Comparing antibody Fv designs against an Spx/MgsR family regulator

How does a binder grip a surface crowded with charges? This site, on an Spx/MgsR family transcriptional regulator from Bacillota, mixes acidic and basic side chains with a few nonpolar ones across helices and loops. Covering a charged group strips away its water, a cost that must be repaid by a suitable partner or by good packing nearby. All structures and binding effects described here are predicted by computation, not measured.

Target sequence: MKLICYKRCSTCKGVEKILDEKNISYELRDIKDENPTREELKAWHEKSGYDIKRFFNTSGKIYREENLKDKLKDMSLEEKYDLLATDGMIVKRPILFTDDDKILVGPDVKKYLESL

Starting Fv: VH: QITLKESGPTLVKPTQTLTLTCTVSGFSLTNYLVNWIRQPPGKALEWLGVILLPGLKFYNAAFMSRLTITKDNSKNQVVLTMNNMDPVDTATYYCARTDFGRRIRGMEYWGQGTLVTVSS VL: DIQMTQSPSSLSASVGDRVTITCKASQDIESNLAWYQQKPGKAPKLLIYDASKRFTGVPDRFSGSGYGTDFTFTISSLQPEDIATYFCQQYGLSRQTFGQGTKLEIK

Modelled complex:
Amino acid sequence: MKLICYKRCSTCKGVEKILDEKNISYELRDIKDENPTREELKAWHEKSGYDIKRFFNTSGKIYREENLKDKLKDMSLEEKYDLLATDGMIVKRPILFTDDDKILVGPDVKKYLESL
Amino acid sequence: QITLKESGPTLVKPTQTLTLTCTVSGFSLTNYLVNWIRQPPGKALEWLGVILLPGLKFYNAAFMSRLTITKDNSKNQVVLTMNNMDPVDTATYYCARTDFGRRIRGMEYWGQGTLVTVSS
Amino acid sequence: DIQMTQSPSSLSASVGDRVTITCKASQDIESNLAWYQQKPGKAPKLLIYDASKRFTGVPDRFSGSGYGTDFTFTISSLQPEDIATYFCQQYGLSRQTFGQGTKLEIK
């Protein structure tokens, strides 16, 4: 599996612990140091079936302080990919890429792993 | 080679509108952000703003009422427009590149700057 | 807006000295801080980003540390070519701010 997390995020550390306890092999990518590209975000969104809003860290400092909730209302889907690509800290984490080719975001990651 | 160059008038009268152009080379404006920064003589750097998308711009709150930043990707140009210039706006104006979503979040490459004097 | 306060405003040191400059942010910016060197009549040059990461080609004597609101920039052994003004800059939010600068001189 592949896991995208932030190294200082407690939720992400909880997910890593579940993977380790279940002896699941995974590749780790830090969302701040190796933030998603526009092309990656488009591909992940299209494959995931999520609404694009699920990819935004709506509880994050940037989302709140920059009032992204209101700004997103006037943006096209392509502009939302561009915005997500500017800073990994505005992207929702964790993101899990499963061995059966699914993409899970946020709380669904833990729910999936606990079901195994 | 990555370059940025500021161009425009070096002398502006009070109340006039300043227009500066940043011409870039060696990279695409679709992949990198260009910021505008100024430095009054002997003073600190002041970030002015950045354009991400036509509908998504971030400006320094102190200037946002008179500041406009636009870009033309086909011309490799980012344009600063600042209305109602005052002698306190006398500064060296820089454009600088930020990596679009890469690991480097600082302003990695700067233009040489252009001194704009605002006086009668 | 997030205010950045640098200390000291100026500093005189000898070649070979360890030099330390500090920046304090008015609110938590995590590691979202850069350090710049500016020589007279020149544009700033990026030295450090993400509080502690050296930009490409920056000598090992330059380092940064800190997290949250308190940040430190260090020159481990001052060289004659290090005479400049040094600025911190926060990018914790989309609106960015610079510190007022620290003028470094060789005595």
């Amino acid at each position: 599996m592949k896991l995208i997390c932030y190294k200082r995020c407690s939720t992400c550390k909880g997910v890593e612990k579940i993977l380790d306890e279940k002896n699941i092999s995974y590749e780790l990518r830090d969302i701040k140091d190796e933030n998603p590209t526009r092309e990656e975000l488009k591909a992940w969104h299209e494959k995931s079936g999520y609404d694009i809003k699920r990819f935004f860290n709506t509880s994050g400092k940037i989302y709140r302080e920059e009032n992204l909730k209101d700004k997103l209302k006037d943006m096209s889907l392509e502009e939302k990919y561009d915005l997500l690509a500017t800073d990994g800290m505005i992207v929702k984490r964790p993101i899990l890429f499963t061995d059966d080719d699914k993409i899970l975001v946020g709380p669904d990651v833990k729910k999936y792993l606990e079901s195994l | 080679q990555i370059t940025l160059k500021e161009s425009g008038p070096t002398l502006v009268k009070p109340t006039q509108t300043l227009t500066l152009t940043c011409t870039v080379s060696g990279f695409s404006l679709t992949n990198y952000l260009v910021n505008w920064i100024r430095q009054p003589p002997g003073k600190a750097l002041e970030w002015l703003g950045v354009i991400l998308l036509p509908g998504l711009k971030f400006y320094n709150a102190a200037f946002m009422s008179r500041l406009t930043i636009t870009k033309d990707n086909s011309k490799n140009q980012v344009v600063l427009t600042m209305n109602n210039m005052d002698p306190v706006d006398t500064a060296t104006y820089y454009c600088a590149r930020t990596d679009f979503g890469r690991r480097i979040r600082g302003m990695e490459y700067w233009g040489q700057g252009t001194l704009v004097t605002v006086s009668s | 807006d997030i205010q950045m306060t640098q200390s000291p405003s100026s500093l005189s040191a000898s070649v070979g000295d360890r030099v330390t400059i500090t920046c304090k942010a008015s609110q938590d910016i995590e590691s979202n801080l850069a350090w710049y060197q500016q020589k007279p009549g020149k544009a700033p040059k990026l030295l450090i980003y993400d509080a502690s990461k050296r930009f490409t080609g920056v000598p090992d004597r330059f380092s940064g540390s800190g997290y949250g609101t308190d940040f430190t920039f260090t020159i481990s052994s001052l060289q004659p070519e290090d005479i400049a003004t040094y600025f911190c800059q926060q990018y914790g939010l989309s609106r960015q701010t610079f510190g007022q600068g620290t003028k470094l001189e060789i005595k």

The prefixes H: and L: mark the binder's heavy and light chains, and unprefixed residues belong to the target. Numbering is sequential along each chain. Each design is made from, and compared with, the best so far, called the baseline.

At the start, CDR-H2 lies against a target helix, with H:Leu52 on Thr86, H:Leu53 on Glu79 and Asp82, and H:Leu56 on Leu83 and also Lys71. In CDR-H3, H:Phe100 covers Asp82, Ala85 and Thr86, while H:Arg105 pairs with Asp87. The light chain meets Arg8, Lys32, Asp33, Lys61, Glu65 and Glu66.

What does L:S31R do in CDR-L1? It weakens the modelled interaction. L:Ser31 hydrogen-bonds to Lys32 in a target loop, whereas the arginine design has no reliable pose. A long, positive side chain beside that lysine probably brings repulsion or crowding.

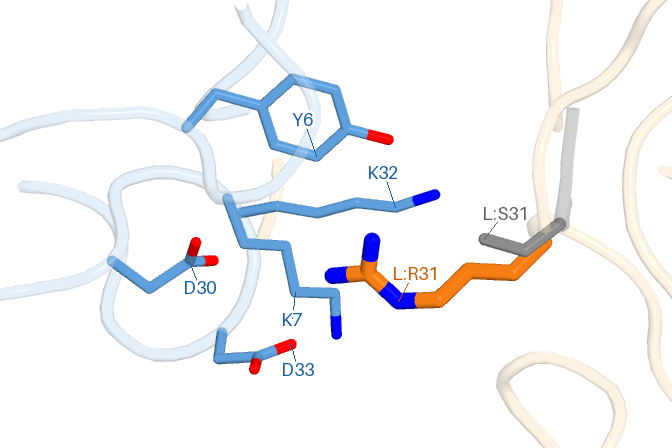
The L:S31R substitution near Lys32 and Asp33, overlaid on the baseline pose, with the old side chain gray, the new one orange and target residues blue. Only one of the repeated predictions is pictured each time, with dashes for its possible hydrogen bonds; the text counts only contacts that most of the models share.

How does H:F58T in CDR-H2 fare? The modelled interaction gets weaker. H:Phe58 only grazes Glu66 and Lys71, yet with threonine the binder cannot be placed with confidence. Such light contacts explain little, though the ring may help support its loop.

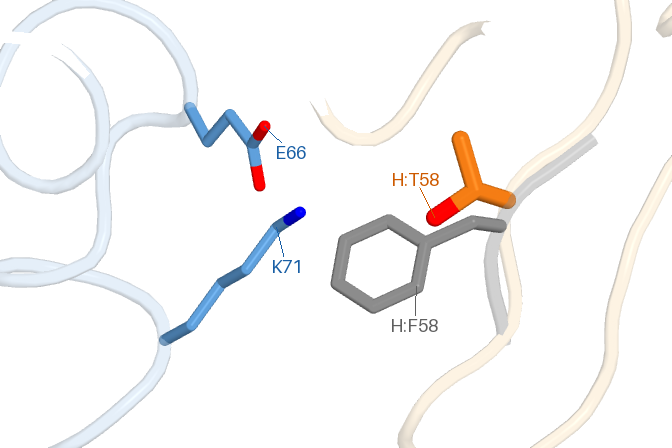
The H:F58T substitution beside Glu66 and Lys71.

What follows from H:L52N in the same loop? The modelled interaction becomes much weaker. H:Leu52 rests against Thr86, and no dependable pose emerges with asparagine. The two side chains are similar in size, which suggests that this spot needs nonpolar character.

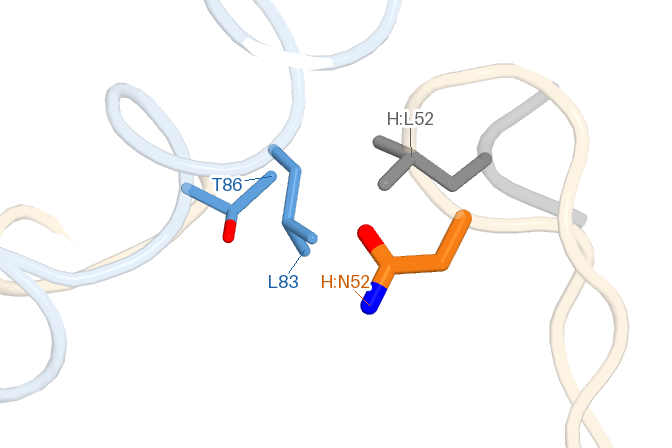
The H:L52N substitution near Leu83 and Thr86, overlaid on the baseline pose.

Does lengthening a CDR-L1 acid with L:D28E matter? The modelled interaction stays about the same. L:Asp28 hydrogen-bonds to Lys61 through its backbone, while glutamate merely brushes that lysine. The bond appears to contribute little, and aspartate is retained.

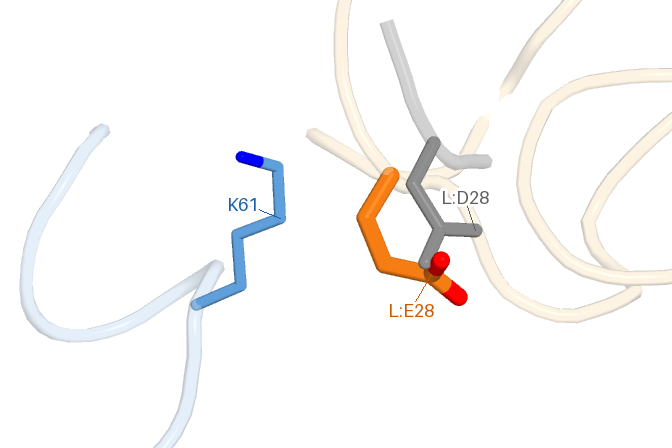
The L:D28E substitution beside Lys61.

What happens when L:G92V adds a side chain in CDR-L3? There is little change in the modelled interaction. Glycine and valine both scarcely reach Ile62. Nearby, L:Leu93 gains packing and L:Ser94 a hydrogen bond with Glu66, without evident benefit, so the starting Fv remains the baseline.

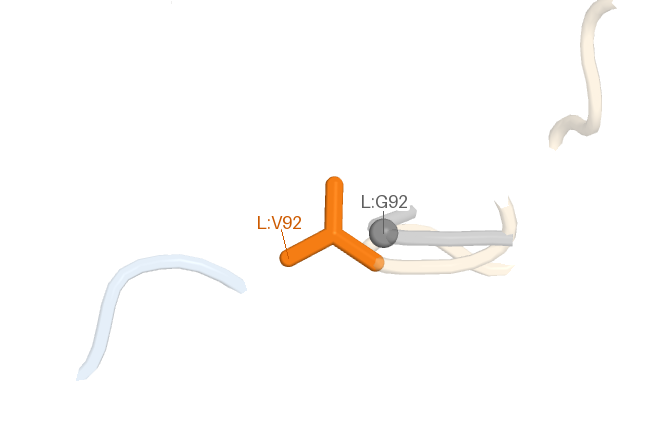
The L:G92V substitution, with no target residue close enough to show.

What do H:L53P in CDR-H2 and H:G101N in CDR-H3 do together? They strengthen the modelled interaction, and both are carried forward. The pose shifts, with H:Pro53 against Thr86 where leucine had met Glu79 and Asp82. H:Gly101 skims Asn35, Ala85 and Thr86, but its replacement finds no steady partner. H:Pro54 takes over Glu79 and Asp82, and L:Glu30 hydrogen-bonds to Tyr6, although H:Phe100 leaves Asp82. Proline may stiffen the loop in a useful shape, but neither substitution can be credited alone.

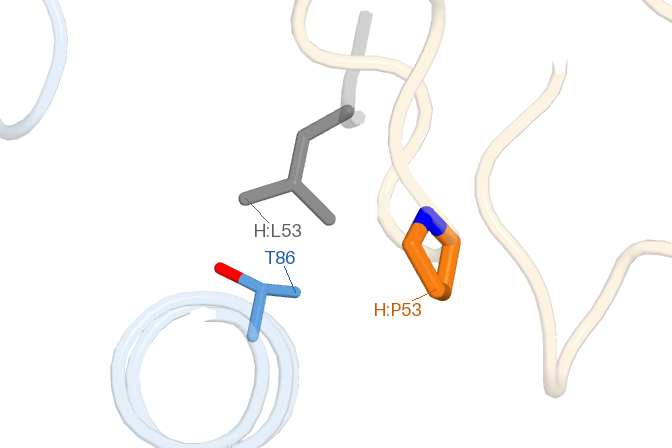
The H:L53P substitution beside Thr86, with the old binder overlaid on the new pose.

How does the pair H:F58H and H:R103N compare? It gives a weaker modelled interaction. In this baseline, H:Phe58 lies against Glu66 and Leu68; histidine hydrogen-bonds to Glu66 but loses Leu68. In CDR-H3, H:Arg103 bonds to the Asp33 backbone and lies along Asp33 and Glu34, whereas asparagine meets Lys32. The Lys32 salt bridge also passes from L:Glu30 to L:Asp50. Either substitution could be responsible.

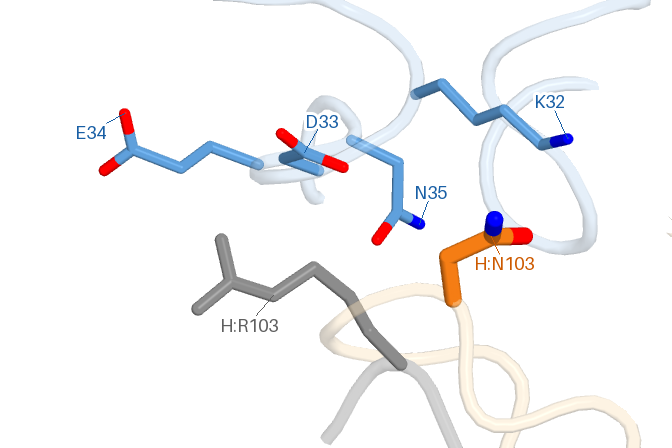
The H:R103N substitution near Lys32, Asp33, Glu34 and Asn35.

What if H:R103G removes that side chain altogether? The modelled interaction holds roughly steady, and the baseline stands. A backbone hydrogen bond to Asn35 replaces the contacts with Asp33 and Glu34, while H:Leu56 moves to Met75 and H:Phe58 to Leu83. The arginine seems dispensable, perhaps because other contacts compensate.

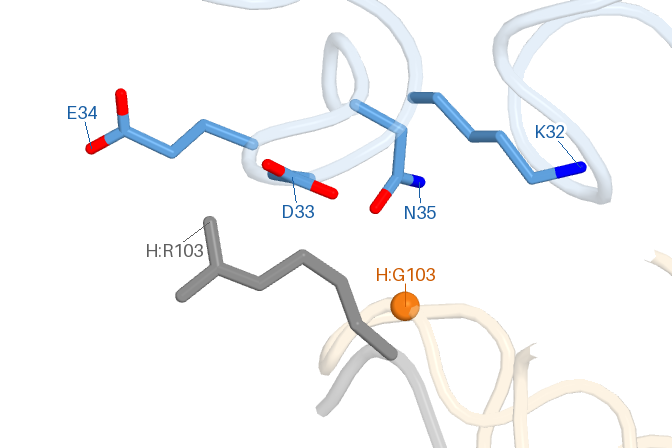
The H:R103G substitution near Lys32, Asp33, Glu34 and Asn35.

What is the effect of H:R105L, further along CDR-H3? The modelled interaction weakens. H:Arg105 forms a salt bridge with Asp87, while leucine only grazes Thr86 in a shifted pose. Leaving that loop aspartate without its positive partner is the likely cost.

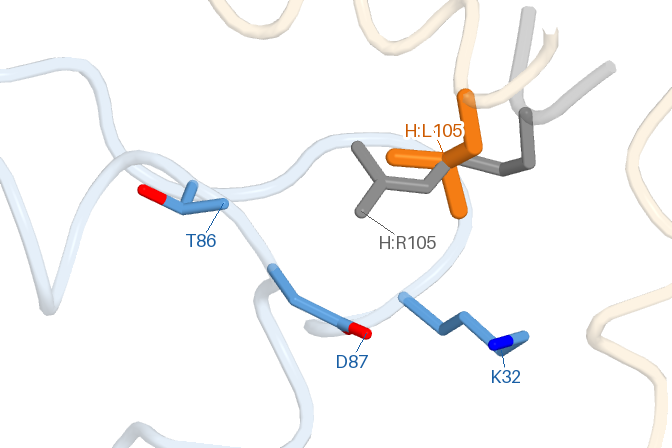
The H:R105L substitution near Lys32, Thr86 and Asp87.

Does the bulky ring of H:R103W make a difference? The modelled interaction is about as strong as before, so arginine stays. Tryptophan settles on Thr86 instead of Asp33 and Glu34, and the pose shifts. H:Phe100 regains Asp82 while H:Leu52 loses Thr86, so gains and losses may cancel.

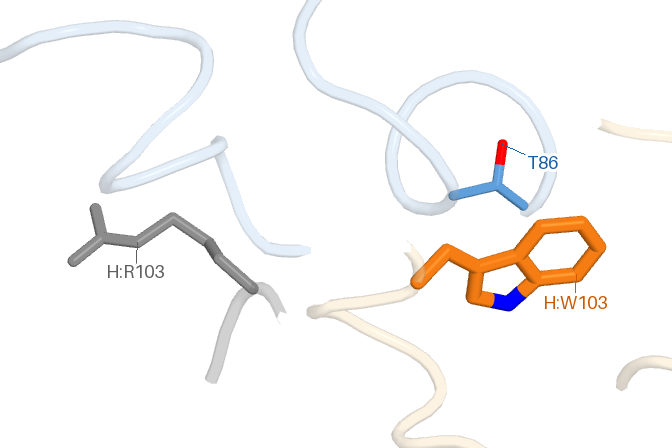
The H:R103W substitution beside Thr86, with the old binder overlaid on the new pose.

What comes of H:K57Y in CDR-H2? The modelled interaction gets much stronger, and this design becomes the baseline. Lysine and tyrosine both hardly touch Lys71, so direct contact does not explain the gain. Removing a positive charge near Lys71 may help, or the ring may steady the loop. Elsewhere, new salt bridges join H:Arg103 to Asp33 and L:Asp28 to Arg8.

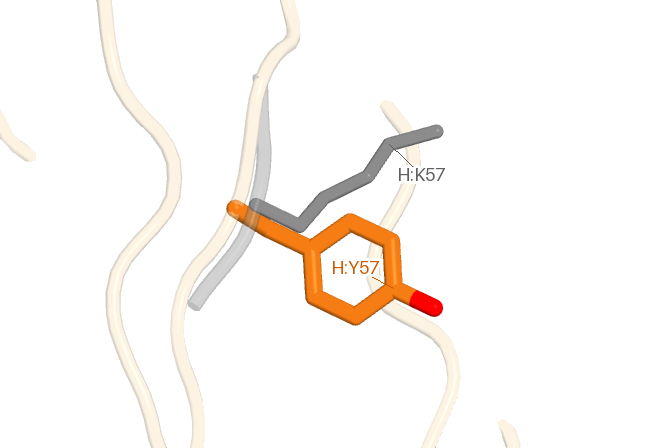
The H:K57Y substitution, with no target residue close enough to show.

How do H:I104L in CDR-H3 and L:E30T in CDR-L1 fare together? They greatly weaken the modelled interaction. H:Ile104 rests on Asp87, whereas leucine meets Thr86 through packing and a backbone hydrogen bond. L:Glu30 forms salt bridges with Arg8 and Lys32 and hydrogen-bonds to Tyr6; threonine offers only a hydrogen bond to Lys32. The pose shifts, taking H:Leu33, H:Leu52 and H:Pro53 off Thr86. Lost charge pairing and lost packing are both plausible causes, and the two substitutions cannot be separated.

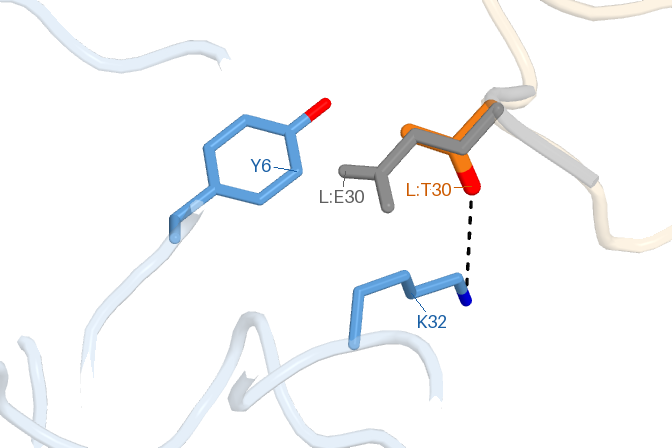
The L:E30T substitution near Tyr6 and Lys32, with the old binder overlaid on the new pose.

What does H:F58S do on this baseline? A much weaker modelled interaction results. H:Phe58 packs against Glu66 and Leu68, and the serine design lacks a trustworthy pose. Like threonine, serine is probably too small and polar to replace the ring.

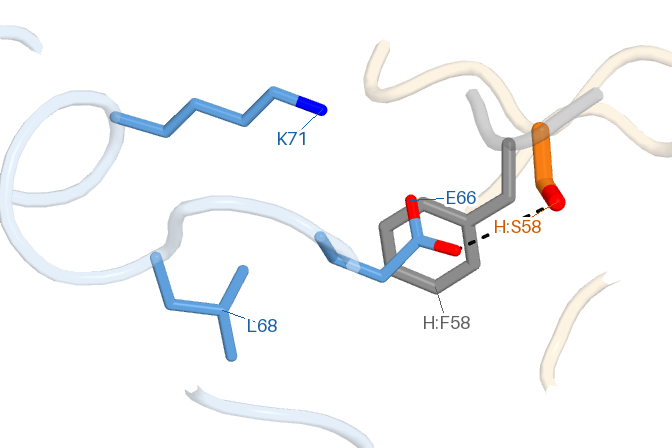
The H:F58S substitution near Glu66, Leu68 and Lys71.

What happens when L:N32E places an acid near the target's Lys32? The modelled interaction weakens sharply. L:Asn32 only brushes that lysine in the baseline, and glutamate yields no reliable pose. The contacts leave the cause open, although another acid close to L:Glu30 and L:Asp50 might crowd too much negative charge together.

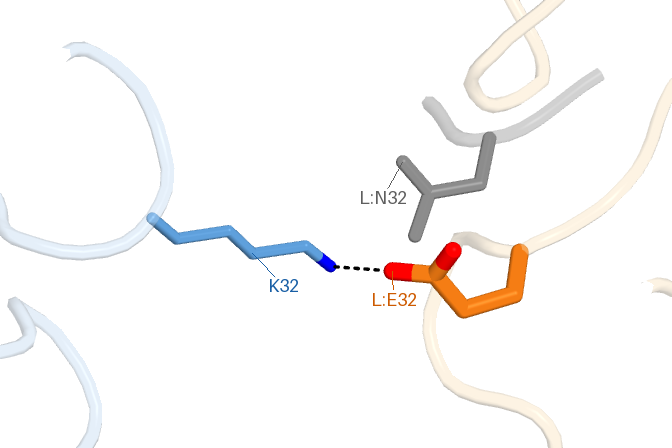
The L:N32E substitution beside the target's Lys32.

How does CDR-L3 respond to L:L93F? The modelled interaction becomes far weaker. L:Leu93 sits against Ile62 and Asp87, while phenylalanine lies on Lys61 and Glu65. In the shifted pose, H:Pro54 loses Leu83 and H:Arg103 loses its salt bridge to Asp33. The ring may be too bulky for the space leucine fills.

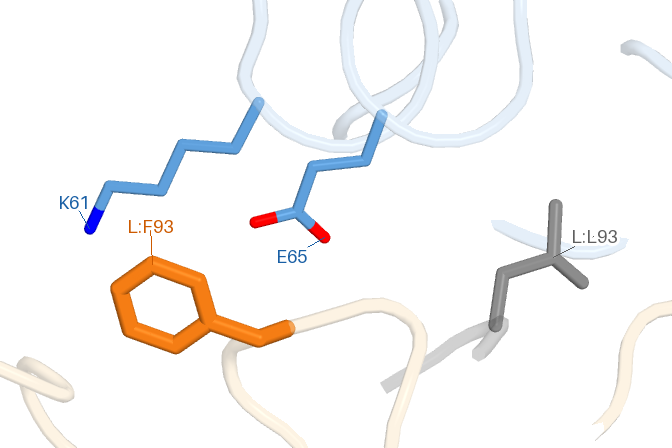
The L:L93F substitution near Lys61 and Glu65, with the old binder overlaid on the new pose.

What does H:F58H do by itself? It makes the modelled interaction much weaker. Phenylalanine's packing against Glu66 and Leu68 gives way to an uncertain pose. Histidine keeps a ring but is smaller and more polar, so this result, with those for threonine and serine, suggests a need for a large nonpolar surface.

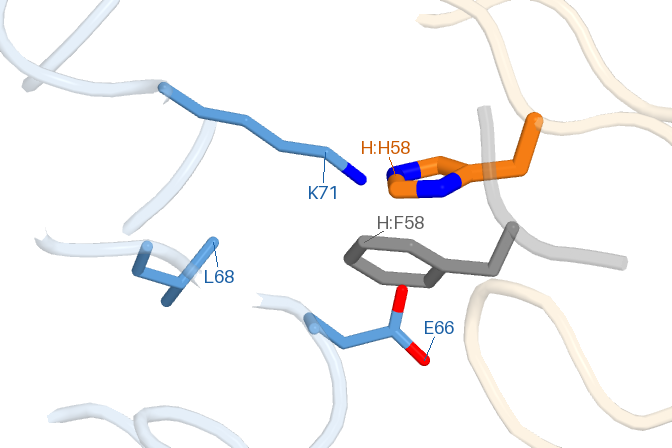
The H:F58H substitution near Glu66, Leu68 and Lys71.

What follows from H:P54A in CDR-H2? The modelled interaction grows stronger, and the substitution is kept. H:Pro54 contacts Met75, Glu79, Asp82 and Leu83; alanine rests on Glu78 and Glu79 and makes a backbone hydrogen bond to Asp82. Unlike proline, alanine has a backbone NH to donate, which may explain the gain. The pose shifts too, moving H:Leu52 and H:Pro53 from Thr86 to Asp82.

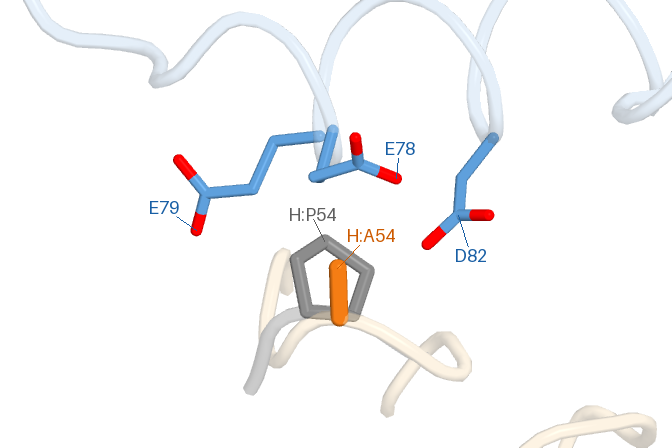
The H:P54A substitution near Glu78, Glu79 and Asp82, with the old binder overlaid on the new pose.

The best design overall carries H:L53P, H:P54A, H:K57Y and H:G101N. Its modelled interaction is much stronger than that of the starting Fv, and its interface is predicted with confidence.

Final Fv: VH: QITLKESGPTLVKPTQTLTLTCTVSGFSLTNYLVNWIRQPPGKALEWLGVILPAGLYFYNAAFMSRLTITKDNSKNQVVLTMNNMDPVDTATYYCARTDFNRRIRGMEYWGQGTLVTVSS VL: DIQMTQSPSSLSASVGDRVTITCKASQDIESNLAWYQQKPGKAPKLLIYDASKRFTGVPDRFSGSGYGTDFTFTISSLQPEDIATYFCQQYGLSRQTFGQGTKLEIK

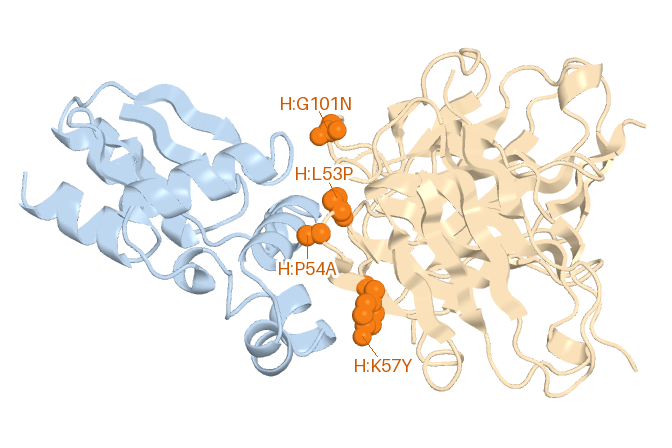
The final complex, with the target pale blue, the binder pale orange and side chains that differ from the start as orange spheres.

The predictions favor a binder that lays largely nonpolar side chains along the helix from Glu78 to Thr86. H:Leu52, H:Pro53, H:Leu56, H:Phe58 and H:Phe100 supply this packing, although H:Leu56 and H:Phe100 are never varied. Alanine is preferred to proline at H:54, where the backbone bonds to Asp82, and tyrosine is strongly preferred to lysine at H:57, for reasons the contacts do not settle.

Around that patch, the predictions favor a positive H:Arg105 opposite Asp87, small neutral polar residues at L:31 and L:32 near Lys32, and leucine at L:93, which ends up against Glu66, Leu83 and Thr86. H:103 tolerates both glycine and tungsten-free extremes of size such as tryptophan, while L:28 accepts glutamate and L:92 valine. The changes predicted to weaken binding, and so best avoided, are polar replacements at H:52 or H:58, leucine at H:105, arginine at L:31, glutamate at L:32, phenylalanine at L:93, and H:I104L combined with L:E30T.